# Editing a minibinder against a DUF3224 protein

The target is a DUF3224 domain-containing protein from Chloroflexota, possibly a single domain of it. The binding site lies mostly on its strands, with a small contribution from a loop.

Target sequence: MTQVFYSMLFTGKLASVEGVDNQRNGKLAAQSSRITSVAGPGGIRGSIEPIEGEETVFESLITMTERGIFQEHGSIAFGSNGNTLTFTTLGAGHIGPSAESGVNQGAVIFRVEGGEGQFEGATGLITSNFTTTRAGDVVDHQFGVIYTG

Starting binder, 85 residues: SDEDIIEAVEELIEEQIKNKNDDEAREKFLEKLEKLLDRVDDPEQLMDIAIVLNKHVFKLGFKNFDEYFDLFKKKFQEFQDIVVQ

Co-folded model of the target and the binder:
């Protein structure tokens, strides 16, 4: 079992889903990354480290289920080598006004549902704290602890 | 103990909720939170704290998450430095 952890800042856009008023697609990116592993006293531990020239891509489908409450599922691809995890919402996500006019804030916890490459059979949790503008600009601060193989 | 740190974080949250519009109180909250994070020695414990804060973050009076992110980013980087170096 390898524990992988990260702290990443994603930015990008929310876009409408054609014909579905209560849904949005999210597409965000963070600085290029790769997973490294180090053997230690507690076993093998990993981290996600930036690498020049590659992105980590976050893609999601967001569904508003009640006023200010949503479900989200999607994937995160760490670089271009097929290391992708998938996730769903643990509980519910929340979005509402922030202290800054014209900016909404949100919070959600994702459950890791497996993936591909290094993330095949993965479990874990990811926290997301994000802001959005009316234009759909997103800034998303994520922390993850992921268990693989 | 892990339970003691989580309880301390929950107490900080309760106090800050009462003072969410006070910039000085928010600075004190972040200072106290940083001191509690100094006691954390493993990513799972750090994640447990992040989960608790995530559930209450709307009540704390942040205009954005930069200050919050910086505290946790520093701590995650300490774990990364130990593991990578």

All structures and binding outcomes here are computed predictions, not laboratory measurements. Each variant makes one edit to the working design, the best binder so far, and is compared with it. The binder meets the site through helix 3, helix 4 and the loop between them.

## F76H

What would you expect F76H to do to binding?

Result: Probably weaken it greatly. In helix 4, Phe76 packs on target Phe5, Ser7 and Phe143. Histidine stays against Phe5 and hydrogen-bonds to the backbone of target Tyr6 and Ser7, but loses Phe143. Those bonds apparently cannot replace a hydrophobic ring bridging the target's phenylalanines.

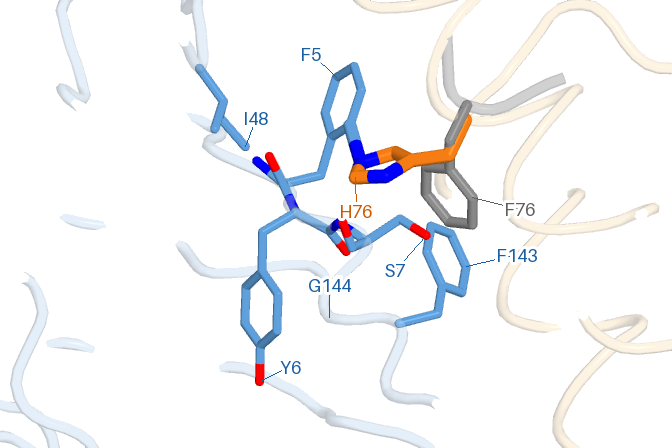
F76H near target Phe5, Tyr6, Ser7 and Phe143, with the old side chain gray, the new one orange and target residues blue. Throughout, dashed lines are the polar contacts of just the one model drawn; a bond that most other predictions lack is treated as absent in the text.

## F69Q

Does F69Q sacrifice binding strength?

Result: No, predicted strength is about the same, and the edit is not kept. Phe69, in helix 4, rests on target Met8, Leu9, His141 and Phe143. Glutamine retains Phe143 and hydrogen-bonds to target Asn129, which may offset the lost packing.

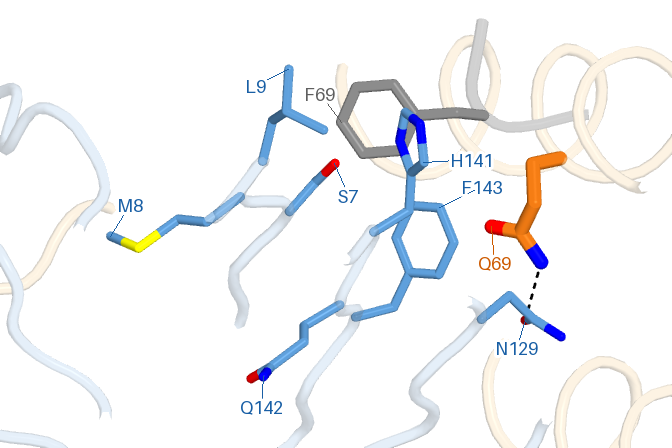
F69Q beside target Met8, Leu9, Asn129, His141 and Phe143.

## N54E

What is the binding consequence of N54E?

Result: Decline, as predicted by the model. From helix 3, Asn54 hydrogen-bonds to target Asn129 and the backbone of Val108 and Ser128. Glutamate only packs against target Ala107, Ile109 and Thr127, and the pose shifts. Longer, charged and unable to donate hydrogen bonds, it seems a poor substitute for the amide.

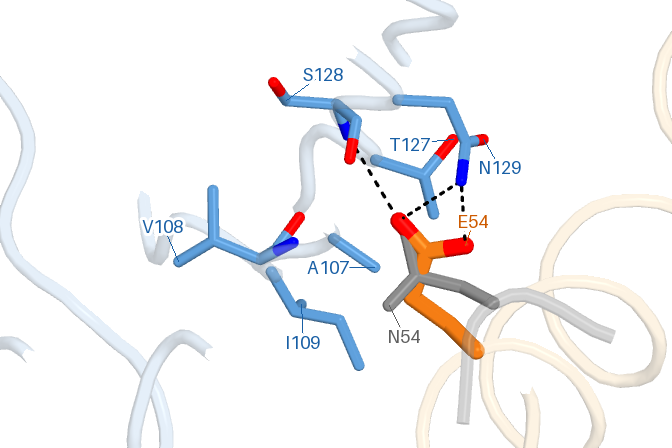
N54E among target residues Ala107 to Ile109 and Thr127 to Asn129.

## V83Y

Is the V83Y variant going to bind worse?

Result: Yes, it is predicted to. Near the end of helix 4, Val83 packs on target Phe5, Val38 and Arg45. Tyrosine leaves that patch and only grazes target Ser7 and Ser33 to Ile35, while binder Gln80 loses its hydrogen bond to the backbone of target Ile48. The ring is probably too bulky for valine's place.

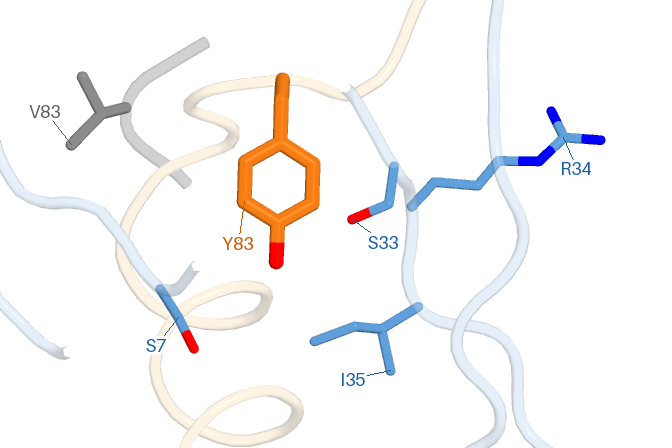
V83Y near target Ser7, Ser33, Arg34 and Ile35, with the old binder laid onto the new pose.

## E44K

If E44K were made, would binding suffer?

Result: Yes, predicted binding suffers. Glu44, in helix 3, lies against target Tyr147 and hydrogen-bonds to it. Lysine finds no lasting partner, plausibly because its positively charged tip cannot accept a hydrogen bond from the tyrosine hydroxyl.

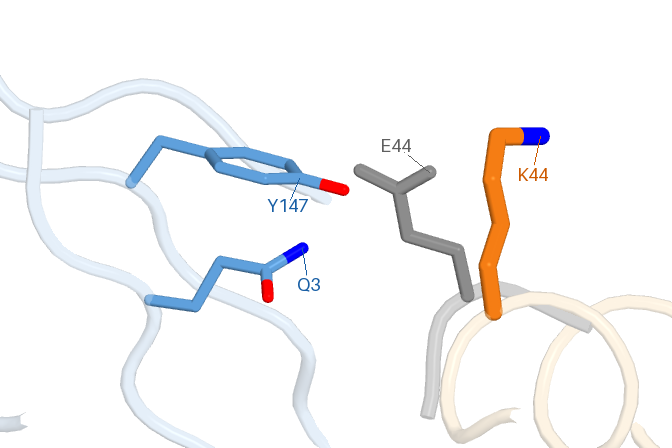
E44K with target Gln3 and Tyr147.

## F79V

Say we put F79V into the binder. Gain, loss or no real change?

Result: No real change is predicted, so the edit is set aside. Phe79, in helix 4, packs on target Phe5, whereas valine makes no persistent contact. This ring appears dispensable, perhaps because binder Phe76 and Val83 also cover Phe5.

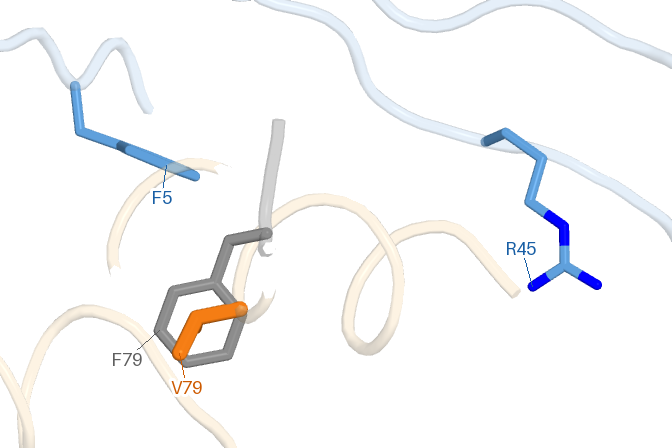
F79V near target Phe5 and Arg45.

## Y68V

What do you expect from Y68V, if anything?

Result: Probably stronger binding, and Y68V joins the working design. Tyr68, in helix 4, only brushes target Asn129 and Phe143, and valine has no stable contact with the target. Elsewhere, binder Asn54 gains packing on target Asn129 and binder Phe76 on target Tyr6, though some other packing is lost. Removing a bulky ring may let the helices settle better, but the contacts do not establish that.

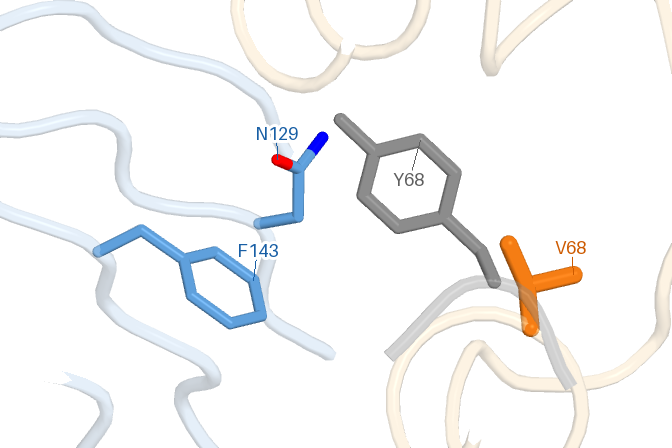
Y68V with target Asn129 and Phe143.

## N64H

Does N64H cost binding strength?

Result: Yes, the modelled strength falls. In the binder's loop, Asn64 lightly touches target Thr131. Histidine holds no contact, the pose moves, and binder Lys63 comes off target Glu100. Asparagine may suit the loop's shape better, since so faint a contact explains little.

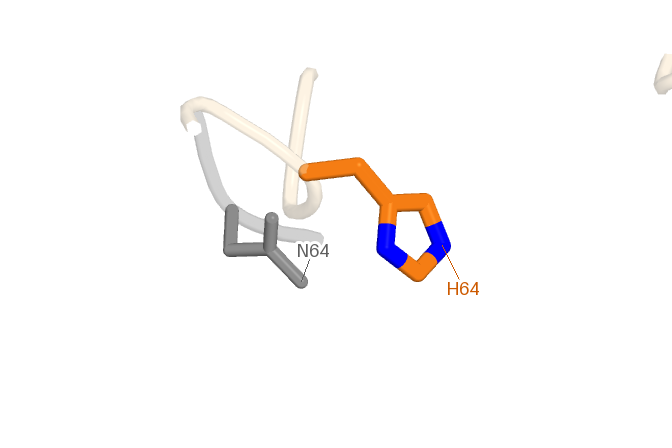
N64H, with the old binder laid onto the new pose and no target residue close enough to draw.

## F62A

How would you sum up the effect of F62A?

Result: A steep predicted decline. Phe62, also in the loop, only skims target Ser98, Ala99 and Gln105. The alanine variant gains a backbone hydrogen bond to Gln105, but binder Lys63 loses its packing on target Ala99 and Glu100, and binder Phe65 its packing on Gln105. The ring may support the loop that positions these neighbours.

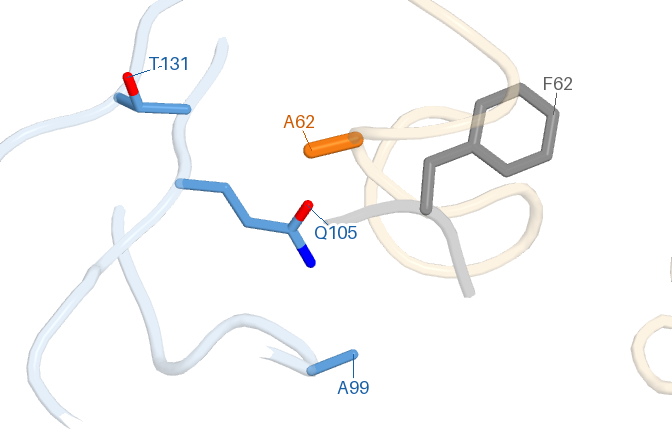
F62A beside target Ala99, Gln105 and Thr131.

## F62Y

Will the F62Y variant bind worse?

Result: Yes, worse in the prediction, though less severely than with alanine. Of phenylalanine's light contacts, tyrosine retains only target Gln105. The pose shifts, and binder Phe65 loses packing on target Gln105 and Phe130. Together, the two variants suggest that the loop needs a ring here but accommodates an added hydroxyl poorly.

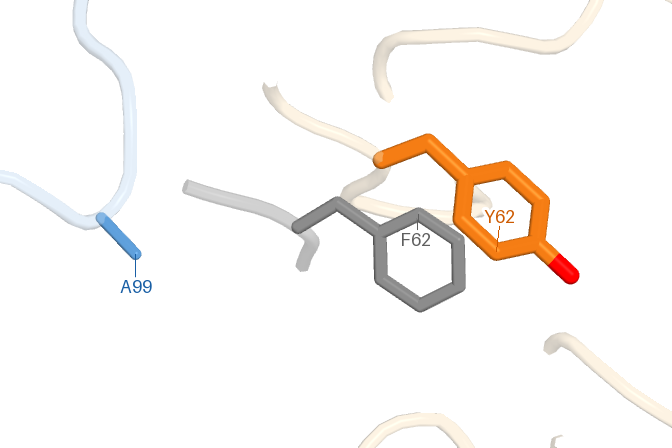
F62Y near target Ala99.

## I51Q

Would binding suffer with I51Q?

Result: Yes, it is expected to suffer badly. In the working design, Ile51 of helix 3 sits lightly against target Ile109, Leu125 and Thr127. Glutamine packs on Ile109, but binder Asn54 loses its bond to the target Ser128 backbone and its packing on Asn129. A polar amide probably fits this largely hydrophobic patch poorly and unsettles the nearby hydrogen bonds.

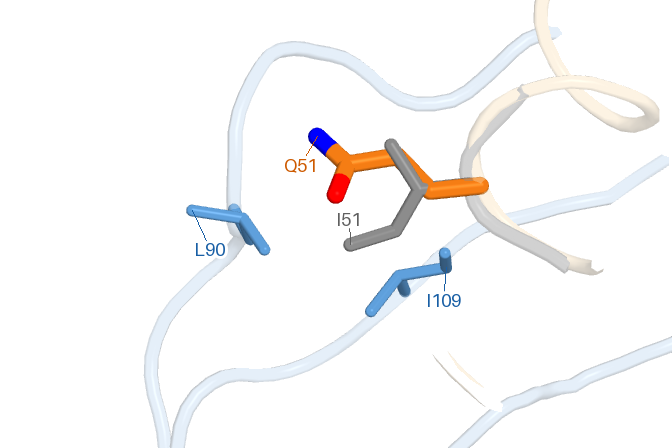
I51Q near target Leu90 and Ile109, with the old binder laid onto the new pose.

## F69L

Suppose we make F69L. Gain, loss or no real change?

Result: A predicted loss. Leucine touches target Asn129, His141 and Phe143, just as Phe69 now does. However, the pose shifts and binder Phe65 loses packing on target Gln105 and Phe130. Since glutamine was tolerated in the starting design, hydrophobicity alone does not explain this position. Branched leucine may simply be an awkward shape.

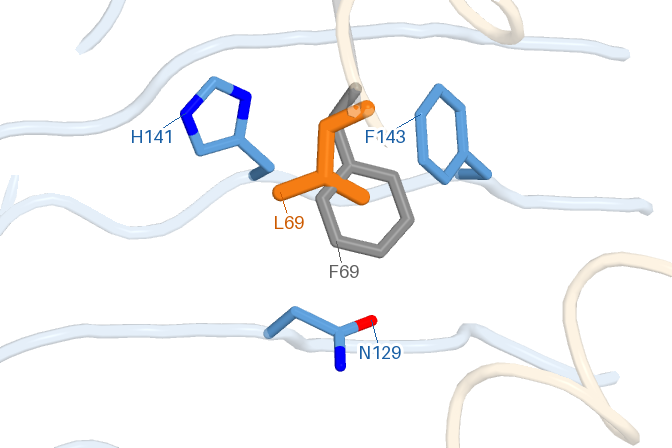
F69L against target Asn129, His141 and Phe143.

## V84T

What would you expect V84T to do to binding?

Result: Probably little or nothing, and it is not carried forward. At the end of helix 4, neither valine nor the similarly sized threonine keeps in touch with the target. The new hydroxyl apparently reaches no partner.

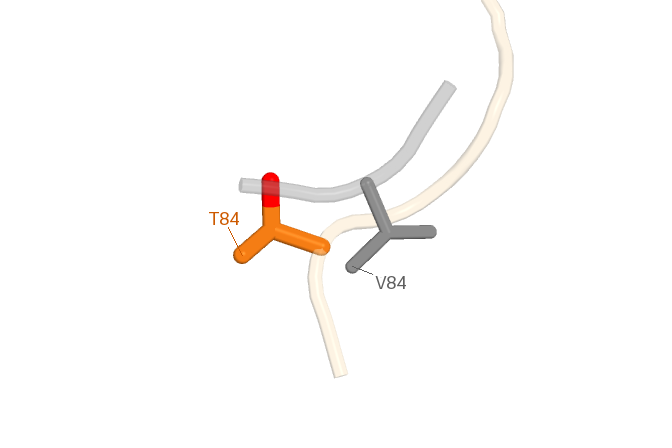
V84T, with no target residue close enough to draw.

## V84N

Does V84N sacrifice binding strength?

Result: No, predicted strength improves, and V84N joins Y68V in the working design. Where valine had no regular contact, asparagine hydrogen-bonds to target Thr36 and Glu49. Binder Phe79 and Val83 also gain packing on target Phe5. The amide reaches farther than threonine's hydroxyl and may fasten the helix end.

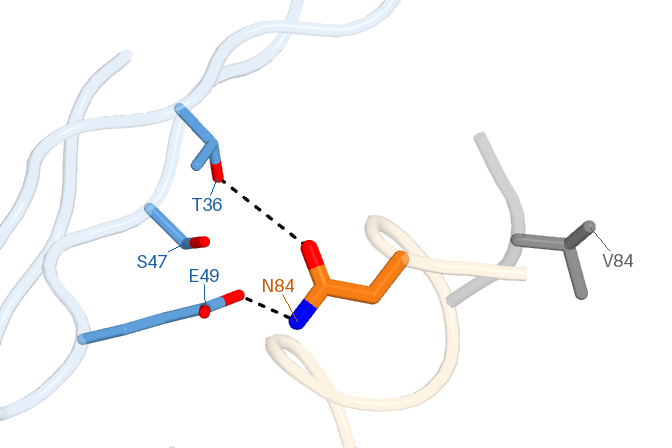
V84N with target Thr36, Ser47 and Glu49.

## G61F

Briefly, what does G61F do to binding?

Result: A large decline is predicted. Gly61, in the loop, just reaches target Ala99. Phenylalanine packs on target Ser98 and Ala99, but binder Phe65, Gln80 and Val83 lose contacts with target Phe130, Ile48 and Val38, respectively. The loop may need glycine's flexibility or small size to seat helix 4.

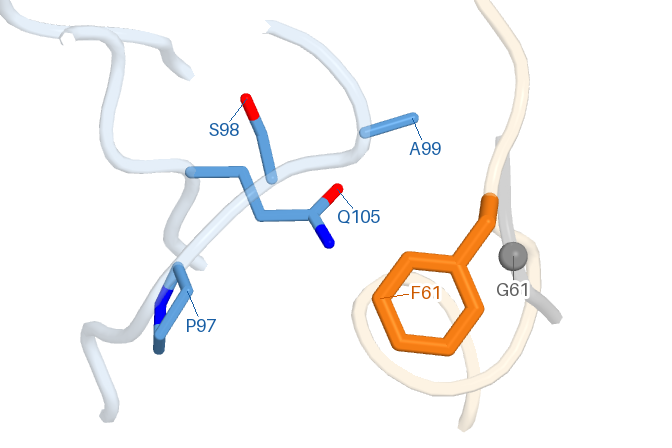
G61F beside target Pro97, Ser98, Ala99 and Gln105.

## M47F

Is the M47F variant going to bind worse?

Result: Yes, weaker binding is predicted. Met47, in helix 3, lies on target Phe143, Gly144 and Val145. Phenylalanine keeps these and adds target Leu125 to Thr127. Yet binder Glu44 loses its bond to target Tyr147, and binder Ile51 and Asn54 lose packing on target Ile109 and Ala107. The rigid ring may prop the helix away where flexible methionine lets it settle.

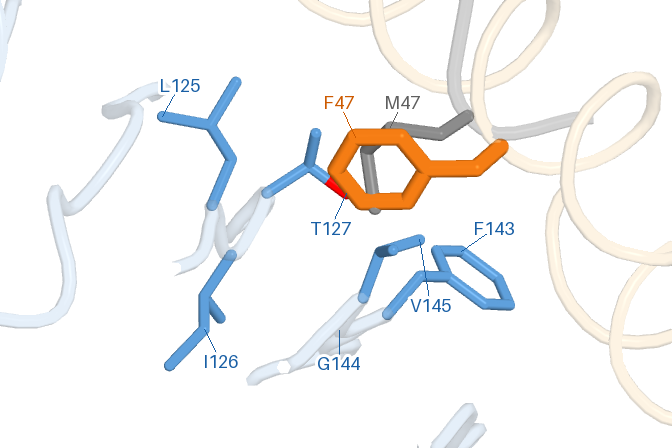
M47F against target Leu125 to Thr127 and Phe143 to Val145.

## The final design

The best design carries Y68V and V84N. It is predicted to bind better than the start, and its interface is modelled with confidence.

Final sequence: SDEDIIEAVEELIEEQIKNKNDDEAREKFLEKLEKLLDRVDDPEQLMDIAIVLNKHVFKLGFKNFDEVFDLFKKKFQEFQDIVNQ

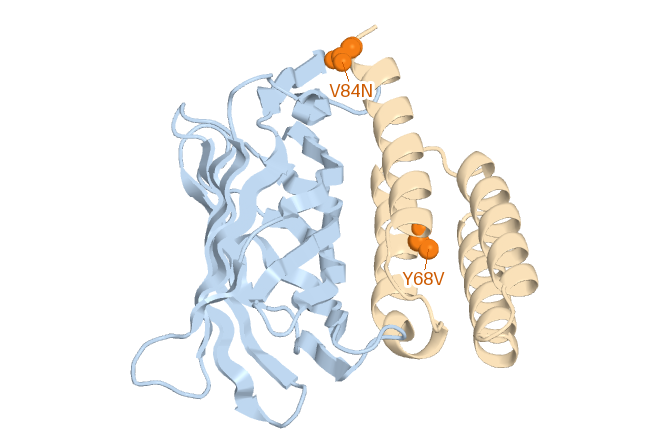
The whole final complex, with the target pale blue, the binder pale orange and the side chains that differ from the start as orange spheres.

## What this target wants

The predictions favor hydrophobic side chains of the right size: binder Phe76 across target Phe5 and Phe143, compact Val83 on target Phe5 and Val38, flexible Met47 on target Phe143 to Val145, and Ile51 on target Ile109. Binder Phe58, Phe65 and Phe72 also pack in the interface, but are untested.

They favor well-placed polar groups too: binder Asn54 bonding to the target's strands, Glu44 to target Tyr147, and Asn84 to target Thr36 and Glu49. In the binder's loop, they favor Gly61, Phe62 and Asn64 despite little direct contact. Valine does better than tyrosine at binder position 68, while position 79 tolerates valine and position 69 glutamine.

The modelled results argue against polar replacements at binder positions 51 and 76, glutamate at 54, lysine at 44, leucine at 69, and rings at 47, 61 and 83. A new contact can come with weaker predicted binding, so check what each edit does to the rest of the interface.